# Antibody variants against the ferredoxin subunit of benzene 1,2-dioxygenase

Target, the ferredoxin subunit from a member of the Terrabacteria group: MIEHPVKVAELSELEPGAAVVIPPEVSGHSGPIALFNTDGGFRAVEDLCTHLGASLAKSRVEGNEVDCWLHHGRFCLDTGKATKYPAREQLATFPVEVRGTAVWLLP

Starting antibody Fv: VH: QVQLVQSGAEVKKPGASVKVSCKAFGYTFTDASIHWVRQAPGQGLEWVGWILAFDGDPNYAQKFQGRVTMTRDTSISTAYMELSRLRSDDTAVYYCARELLGKRGFDIWGQGTMVTVSS VL: DIQMTQSPSSVSASVGDRVTIACRASESVYKALNWYQQRPGKAPQLLIYAASNLASGVPSRFSGSGSGTDFTLTINSLQPEDFATYYCQQIYDSPITFGGGTKLEIK

Computed backbone of the complex, before any changes:
Amino acid sequence: MIEHPVKVAELSELEPGAAVVIPPEVSGHSGPIALFNTDGGFRAVEDLCTHLGASLAKSRVEGNEVDCWLHHGRFCLDTGKATKYPAREQLATFPVEVRGTAVWLLP
Amino acid sequence: QVQLVQSGAEVKKPGASVKVSCKAFGYTFTDASIHWVRQAPGQGLEWVGWILAFDGDPNYAQKFQGRVTMTRDTSISTAYMELSRLRSDDTAVYYCARELLGKRGFDIWGQGTMVTVSS
Amino acid sequence: DIQMTQSPSSVSASVGDRVTIACRASESVYKALNWYQQRPGKAPQLLIYAASNLASGVPSRFSGSGSGTDFTLTINSLQPEDFATYYCQQIYDSPITFGGGTKLEIK
Repeated sequence: MIEHPVKVAELSELEPGAAVVIPPEVSGHSGPIALFNTDGGFRAVEDLCTHLGASLAKSRVEGNEVDCWLHHGRFCLDTGKATKYPAREQLATFPVEVRGTAVWLLP
Repeated sequence: QVQLVQSGAEVKKPGASVKVSCKAFGYTFTDASIHWVRQAPGQGLEWVGWILAFDGDPNYAQKFQGRVTMTRDTSISTAYMELSRLRSDDTAVYYCARELLGKRGFDIWGQGTMVTVSS
Repeated sequence: DIQMTQSPSSVSASVGDRVTIACRASESVYKALNWYQQRPGKAPQLLIYAASNLASGVPSRFSGSGSGTDFTLTINSLQPEDFATYYCQQIYDSPITFGGGTKLEIK
């Protein structure tokens, strides 16, 4: 459970279009979180694809959607909702904000 | 009686290409991805890539990028793997394997296709 | 790439023995780990998925445990048909990688 804001990346370390995995020992969440630097800003969702356990941080991002590398289902990064079969279940999302030169994950 | 049936053994010279087929029986072909895994004689398992039967979108291991093409024909429930510019270290048994969408693990494997590359 | 290291590379055991096989990932794969059995001259068969779940039709003498980087396959009361090679497989990150195998031989 994320109880307090946590610094998770420096802006200089995460290029536009890139992603990073935030491990549970950093975030306090029960599983890994994928942090994406999208054209629409930073987005954080559960890193594990809902049924298969593949890492979404390594998956292709197209606009505000991530396309899972293992089954090609897609999820909306803003809402976590499945947007393309075979994805069906919604991902948890996590609020993030930029503070100074860093990205922070919020409770 | 779910099964995957592969094309027969191939003997090729270095520089040639090989295309292996994998025909699915007993399930809805578009409900799964087809993975390709090879095993050199006396060696372990090496993943080559996979294709989503639903839309034909493939994903290849970087090692094979540029030499492998995976396709499928949904009208005959068949997946294909083509490997080009063959060399002697491509000699292996090539397996196709099913992974159902929404499930985990390769639960059905083809019988394997031996590809021998020799001069 | 995530490297999967199996130990031992081979083991000799008798019918009725309990055998454990270890698999270590070079980085956390969470629970995205499967186990396969390959009998001589045959294709692999799925035994365990998601670290600890028995695949359909697999006898209860097989069990899997672990998460993160350290995983174990256990065979209780070894049977003649269990003499085979066993492979672990991670599906967390592309490319999918297998362990080098553990050959289980009759003593």

The site is mostly loops, including target Asp47 to Lys58, Trp69 to His72, and Tyr85 with Pro86. Antibody residues are marked HC (heavy chain) or LC (light chain) and numbered sequentially along each chain; unmarked residues belong to the target. All structures are modelled, and all binding effects are predicted from them, not measured. Each candidate alters the parent sequence, the best design so far.

## CDR-L3 and CDR-H3

Problem: What's the predicted binding outcome of LC Tyr92 to Asn?

Solution: A large reduction. The tyrosine hydrogen-bonds to Asp47, rests against Leu48 and Ser55, and pairs its backbone with that of Ser55. The candidate cannot be placed reliably, but asparagine is probably too short to span this surface.

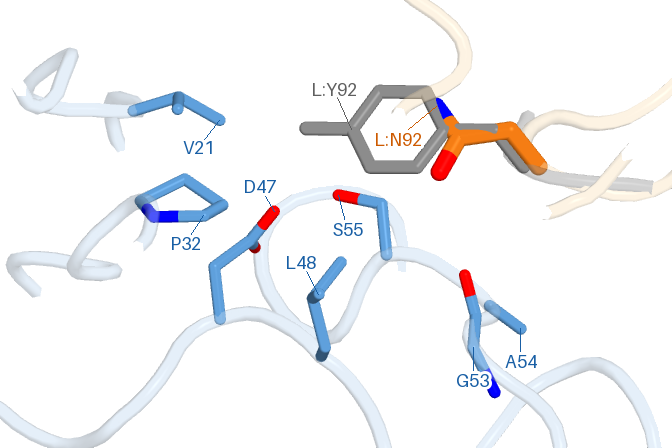
LC Tyr92 to Asn is overlaid on the parent's pose near Asp47, Leu48 and Ser55, with the old side chain gray, the new orange and the target blue. Each close-up shows one of several predicted models, with close polar atoms joined by dashes; the discussion ignores those that don't recur across predictions.

Problem: If we change LC Ser94 to Met and LC Ile96 to Phe, do we lose predicted affinity?

Solution: Yes, it falls sharply. Both original residues lie against Trp69. Bulkier replacements may crowd its ring, though the model finds no dependable binding arrangement to confirm this.

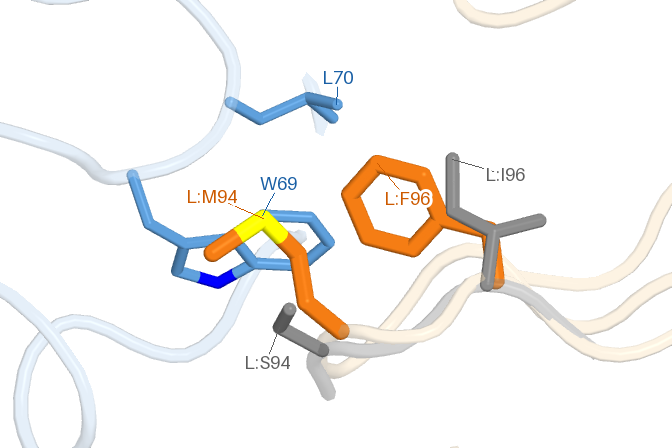
LC Ser94 to Met and LC Ile96 to Phe are overlaid on the parent's pose beside Trp69 and Leu70.

Problem: Predicted verdict on HC Arg104 to Gln?

Solution: Beneficial. Both side chains touch Leu52, but glutamine also hydrogen-bonds to its backbone, and LC Ala32 now meets Glycine's exposed neighbour position, Gly53. A compact, neutral amide may suit this loop better than a long cation. This candidate becomes the parent sequence.

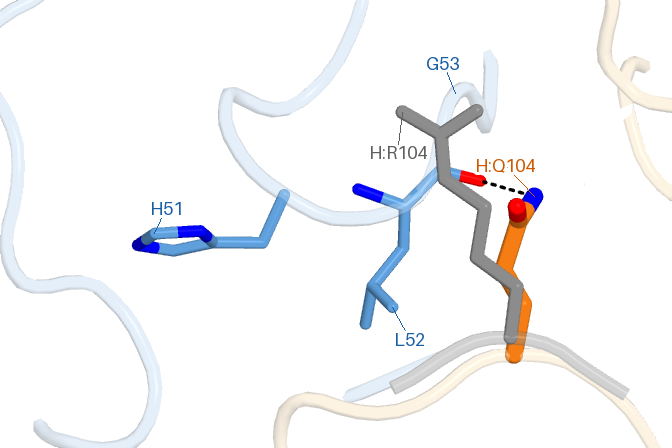
HC Arg104 to Gln is shown with His51, Leu52 and Gly53.

## Around target Leu52 and Gly53

Problem: What's the computed binding outcome of LC Ala32 to Ser with LC Ser94 to Gly?

Solution: An improvement. In CDR-L1, LC Ser32 stays against Gly53 and adds a hydrogen bond to its backbone, while LC Gly94 largely releases Trp69. Elsewhere, a salt bridge forms between LC Glu27 and Lys58, and one between HC Asp55 and Lys84 disappears. The new hydroxyl plausibly helps, but its effect is not isolated. Both changes carry forward.

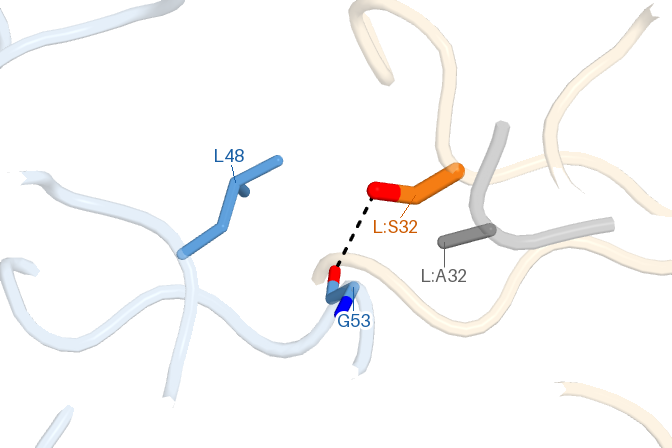
LC Ala32 to Ser appears beside Leu48 and Gly53.

Problem: If we change HC Pro58 to Thr and HC Gly102 to Asp, do we lose modelled affinity?

Solution: No, we gain it. HC position 58 only grazes His72 before and after, and HC position 102 stays at the fringe of Leu52, now also of His51. These contacts do not explain the gain. Both changes join the parent sequence.

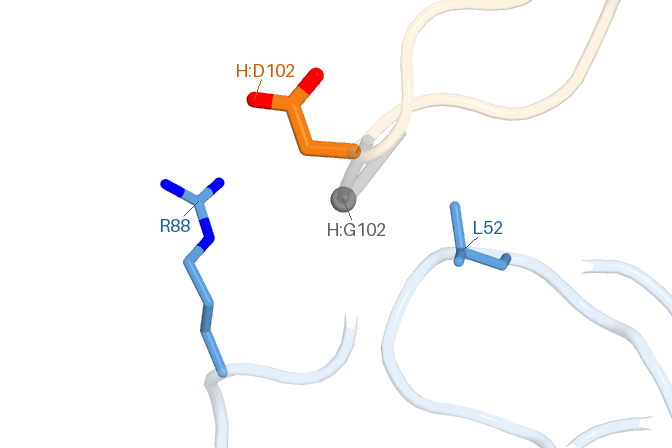
HC Gly102 to Asp is shown with Leu52 and Arg88.

Problem: Computed verdict on LC Ile91 to Val with LC Tyr92 to Leu?

Solution: Strongly detrimental. LC position 91 makes only glancing contact either way. Leucine keeps the tyrosine's backbone hydrogen bonds to Ser55 and Trp69 but loses Asp47 and Leu48, suggesting that backbone bonding alone is insufficient.

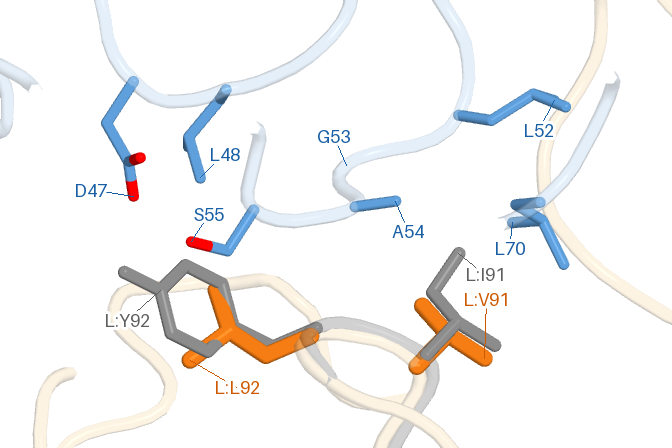
LC Ile91 to Val and LC Tyr92 to Leu appear with Asp47, Leu48, Ser55 and Leu70.

Problem: What's the expected binding outcome of LC Ile91 to Leu with LC Tyr92 to Asp?

Solution: A large reduction. No trustworthy complex emerges, so the new contacts are unknown. Aspartate removes the ring that covered Leu48 and could repel Asp47, the tyrosine's hydrogen-bond partner.

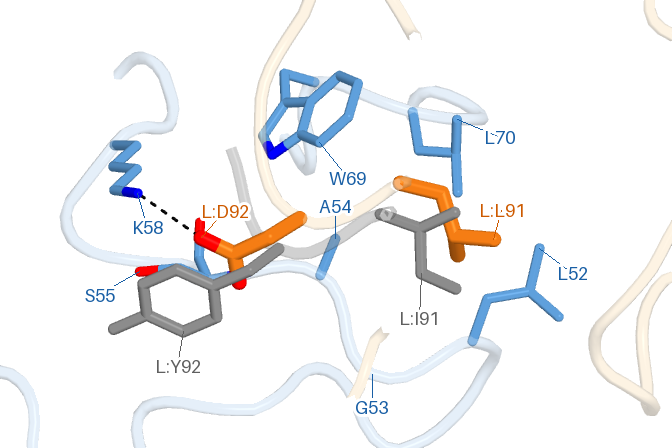
LC Ile91 to Leu and LC Tyr92 to Asp are drawn with Gly53, Ser55 and Trp69.

## Heavy-chain loops and their light-chain neighbours

Problem: If we change HC Asp57 to Tyr and HC Glu99 to Asn, do we lose predicted affinity?

Solution: No, it rises. HC Tyr57 lies against His72 without aspartate's hydrogen bond, and HC Asn99 gives up glutamate's bond to His71. Meanwhile, HC Trp50 and LC Ile96 shift contacts from Leu70 to Trp69. A better fit there may outweigh the lost bonds. Both changes are kept.

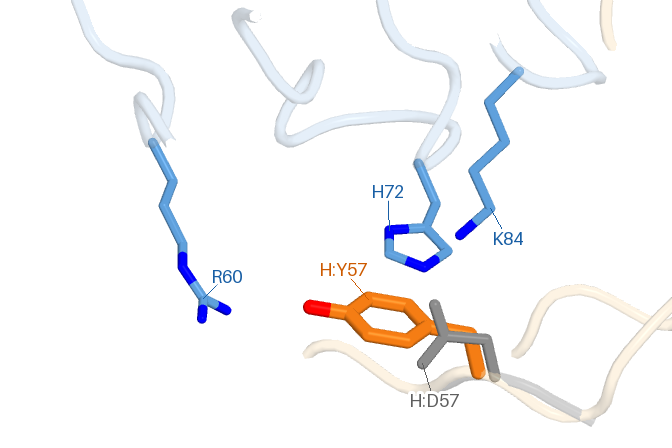
HC Asp57 to Tyr is shown among Arg60, His72 and Lys84.

Problem: Modelled verdict on HC Thr30 to Leu?

Solution: Neutral. Either residue at this CDR-H1 position merely brushes Tyr85, so the added hydrophobic surface probably has little to cover. The parent sequence keeps threonine.

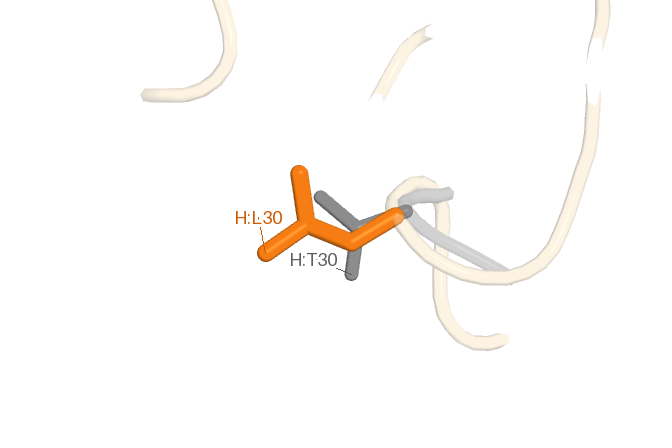
HC Thr30 to Leu is shown with no target residue near enough to draw.

Problem: What's the predicted binding outcome of HC Gln104 to Arg with LC Tyr92 to Phe?

Solution: A reduction. Phenylalanine preserves the contacts with Leu48 and Ser55 but has no hydroxyl for Asp47. Arginine adds a hydrogen bond to the His51 backbone, yet it already ranked below glutamine, so either change may contribute.

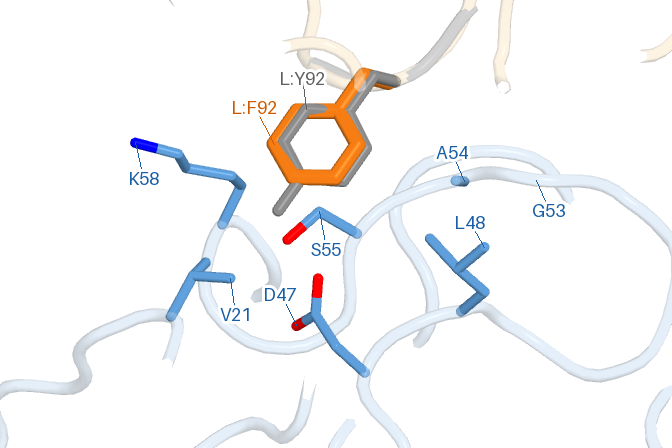
LC Tyr92 to Phe appears beside Asp47, Leu48 and Ser55.

Problem: If we change HC Asp55 to Thr and HC Gln104 to Tyr, do we lose computed affinity?

Solution: Yes, it falls steeply. Threonine drops a marginal contact with His72. Tyrosine keeps Leu52 and adds His51 and Gly53, but HC Trp50 and LC Ile96 lose their hold on Trp69. The large ring may gain local contacts at the expense of the wider fit.

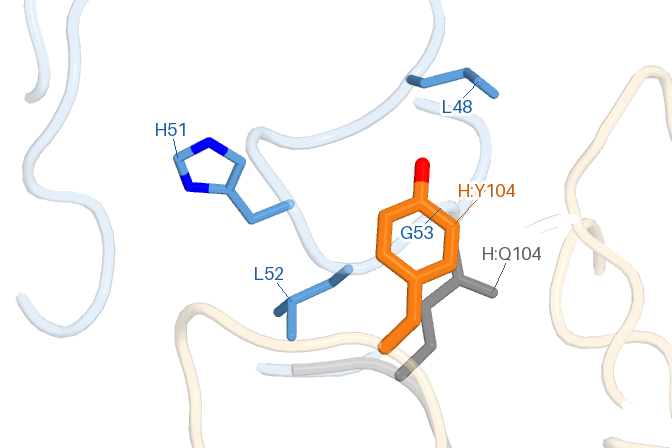
HC Gln104 to Tyr is drawn with Leu48, His51, Leu52 and Gly53.

Problem: Predicted verdict on HC Trp50 to Val with LC Tyr92 to Leu?

Solution: Highly detrimental. Tryptophan covers Leu70 and His71 and hydrogen-bonds to the Trp69 backbone, whereas valine makes no lasting contact. Leucine again misses Asp47 and Leu48. Both replacements seem to lack the reach and polar groups these surfaces favor.

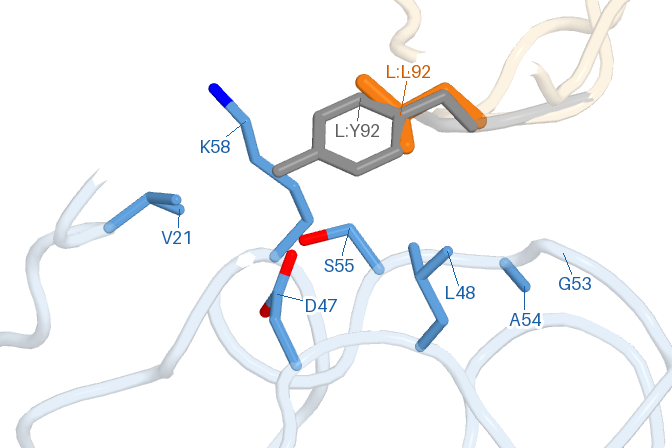
LC Tyr92 to Leu is shown near Asp47, Leu48 and Ser55.

## CDR-H2 and the light-chain loops

Problem: What's the modelled binding outcome of HC Tyr57 to Gly with LC Tyr30 to Arg?

Solution: A large reduction. Glycine nearly abandons His72. Arginine keeps Pro32 and reaches Leu48, but leaves Val21 and Pro24, a nonpolar patch that likely prefers a ring to a charge. A restored salt bridge from HC Asp55 to Lys84 does not compensate.

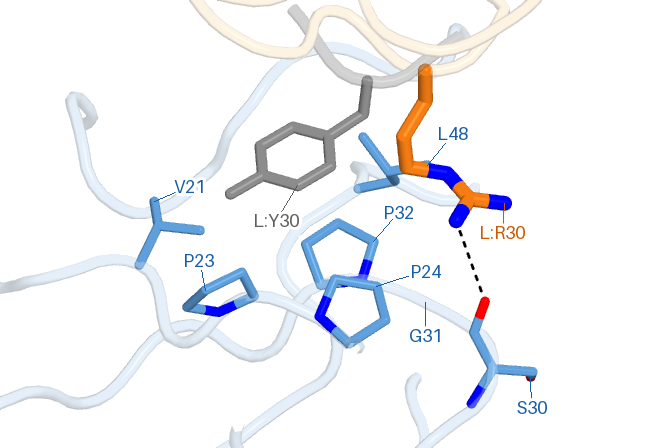
LC Tyr30 to Arg appears with Val21, Pro24, Pro32 and Leu48.

Problem: If we change HC Trp50 to Tyr and HC Phe54 to Trp, do we lose expected affinity?

Solution: No, it is roughly kept. HC Tyr50 no longer covers His71 but hydrogen-bonds to the backbone of Leu70 as well as Trp69. HC Trp54 meets Tyr85 as phenylalanine does. These aromatics appear to do similar jobs, and the parent sequence stands.

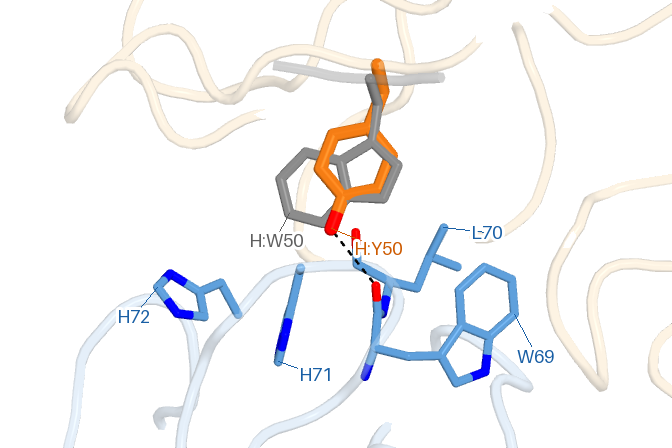
HC Trp50 to Tyr is drawn beside Trp69, Leu70, His71 and His72.

Problem: Computed verdict on LC Tyr92 to Arg with LC Asp93 to Gly?

Solution: Strongly detrimental. Arginine forms a salt bridge with Asp47 but loses the ring's snug fit against Asp47 and Leu48, while glycine gives up most of aspartate's contact with Lys58. Charge pairing apparently cannot offset these losses.

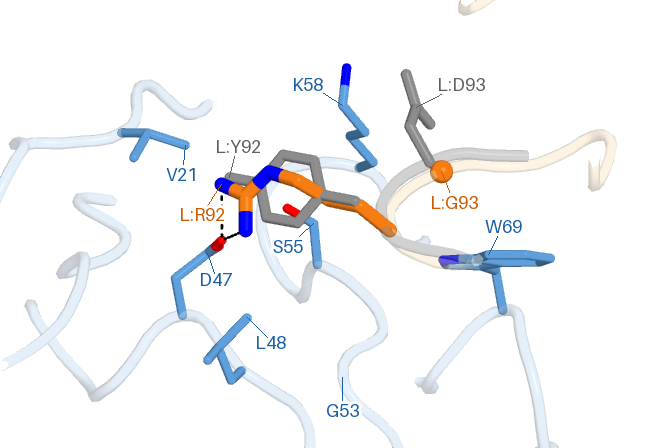
LC Tyr92 to Arg and LC Asp93 to Gly appear with Asp47, Leu48 and Lys58.

Problem: What's the expected binding outcome of HC Leu52 to Arg with HC Phe54 to Met?

Solution: A large reduction. Arginine trades leucine's nonpolar contact with Pro86 for a hydrogen bond to the His71 backbone, and sits near Lys84, where the like charges probably repel. Methionine still touches Tyr85, though without an aromatic face.

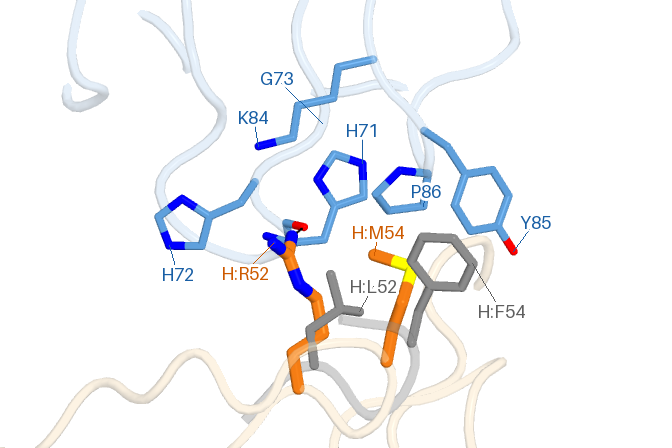
HC Leu52 to Arg and HC Phe54 to Met are shown with His71, Lys84, Tyr85 and Pro86.

Problem: If we change HC Tyr57 to Asp and LC Ile91 to Asn, do we lose predicted affinity?

Solution: No, it stays about level. Aspartate recovers its hydrogen bond to His72, and asparagine swaps contact with Gly53 for a bond to the backbone of target Leu52. The new bonds may only repay the cost of shedding water, or the changes may cancel. Neither is kept.

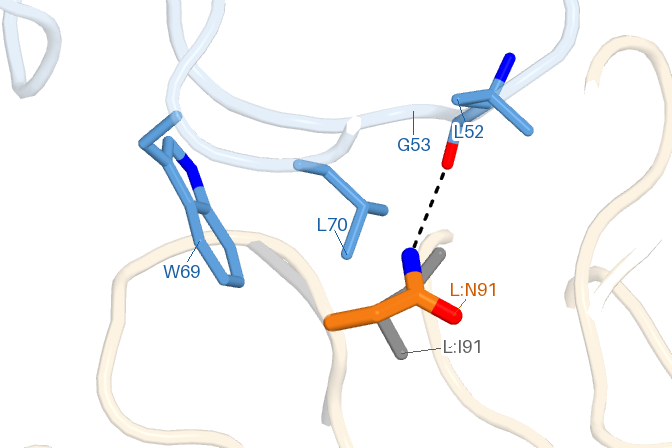
LC Ile91 to Asn is drawn with target Leu52, Gly53, Trp69 and Leu70.

Problem: Modelled verdict on LC Ser32 to Tyr?

Solution: Severely detrimental. The ring reaches target Leu48 and Leu52 but sacrifices the hydrogen bond to Gly53. LC Tyr30 also slips off Val21, and LC Tyr92 fits less closely against Asp47, suggesting that bulk here displaces neighbours.

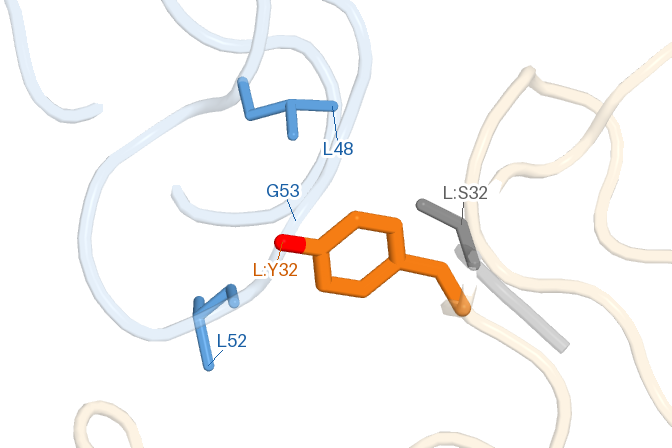
LC Ser32 to Tyr appears beside target Leu48, Leu52 and Gly53.

## The whole interface

The best design overall: VH: QVQLVQSGAEVKKPGASVKVSCKAFGYTFTDASIHWVRQAPGQGLEWVGWILAFDGYTNYAQKFQGRVTMTRDTSISTAYMELSRLRSDDTAVYYCARNLLDKQGFDIWGQGTMVTVSS VL: DIQMTQSPSSVSASVGDRVTIACRASESVYKSLNWYQQRPGKAPQLLIYAASNLASGVPSRFSGSGSGTDFTLTINSLQPEDFATYYCQQIYDGPITFGGGTKLEIK

It differs from the start by HC Tyr57, HC Thr58, HC Asn99, HC Asp102, HC Gln104, LC Ser32 and LC Gly94. Its predicted binding is far better, and its interface is modelled with confidence.

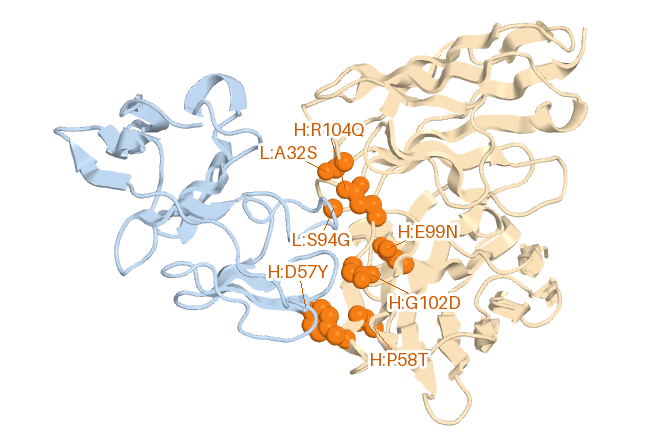
The final complex shows the target in pale blue, the antibody in pale orange and the changed side chains as orange spheres.

On the light chain, the predictions favor LC Tyr92, with a ring for Leu48 and a hydroxyl for Asp47. Every candidate replacing it ranks lower, although most carry a second change. They also favor a small residue such as serine at LC position 32 against Gly53 and, less certainly, an aromatic at LC position 30 over Val21, Pro24 and Pro32.

On the heavy chain, they favor neutral HC Gln104 beside target Leu52. Paired changes suggest a hydrogen-bonding aromatic at HC position 50 for the Trp69 backbone, a nonpolar residue at HC position 52 for Pro86, an aromatic at HC position 54 for Tyr85, and a side chain at HC position 57 that reaches His72.

The predictions argue against bulk at LC position 32, enlarging LC positions 94 and 96 together, positive charge near Lys84, and adding a local contact at the cost of the surrounding fit.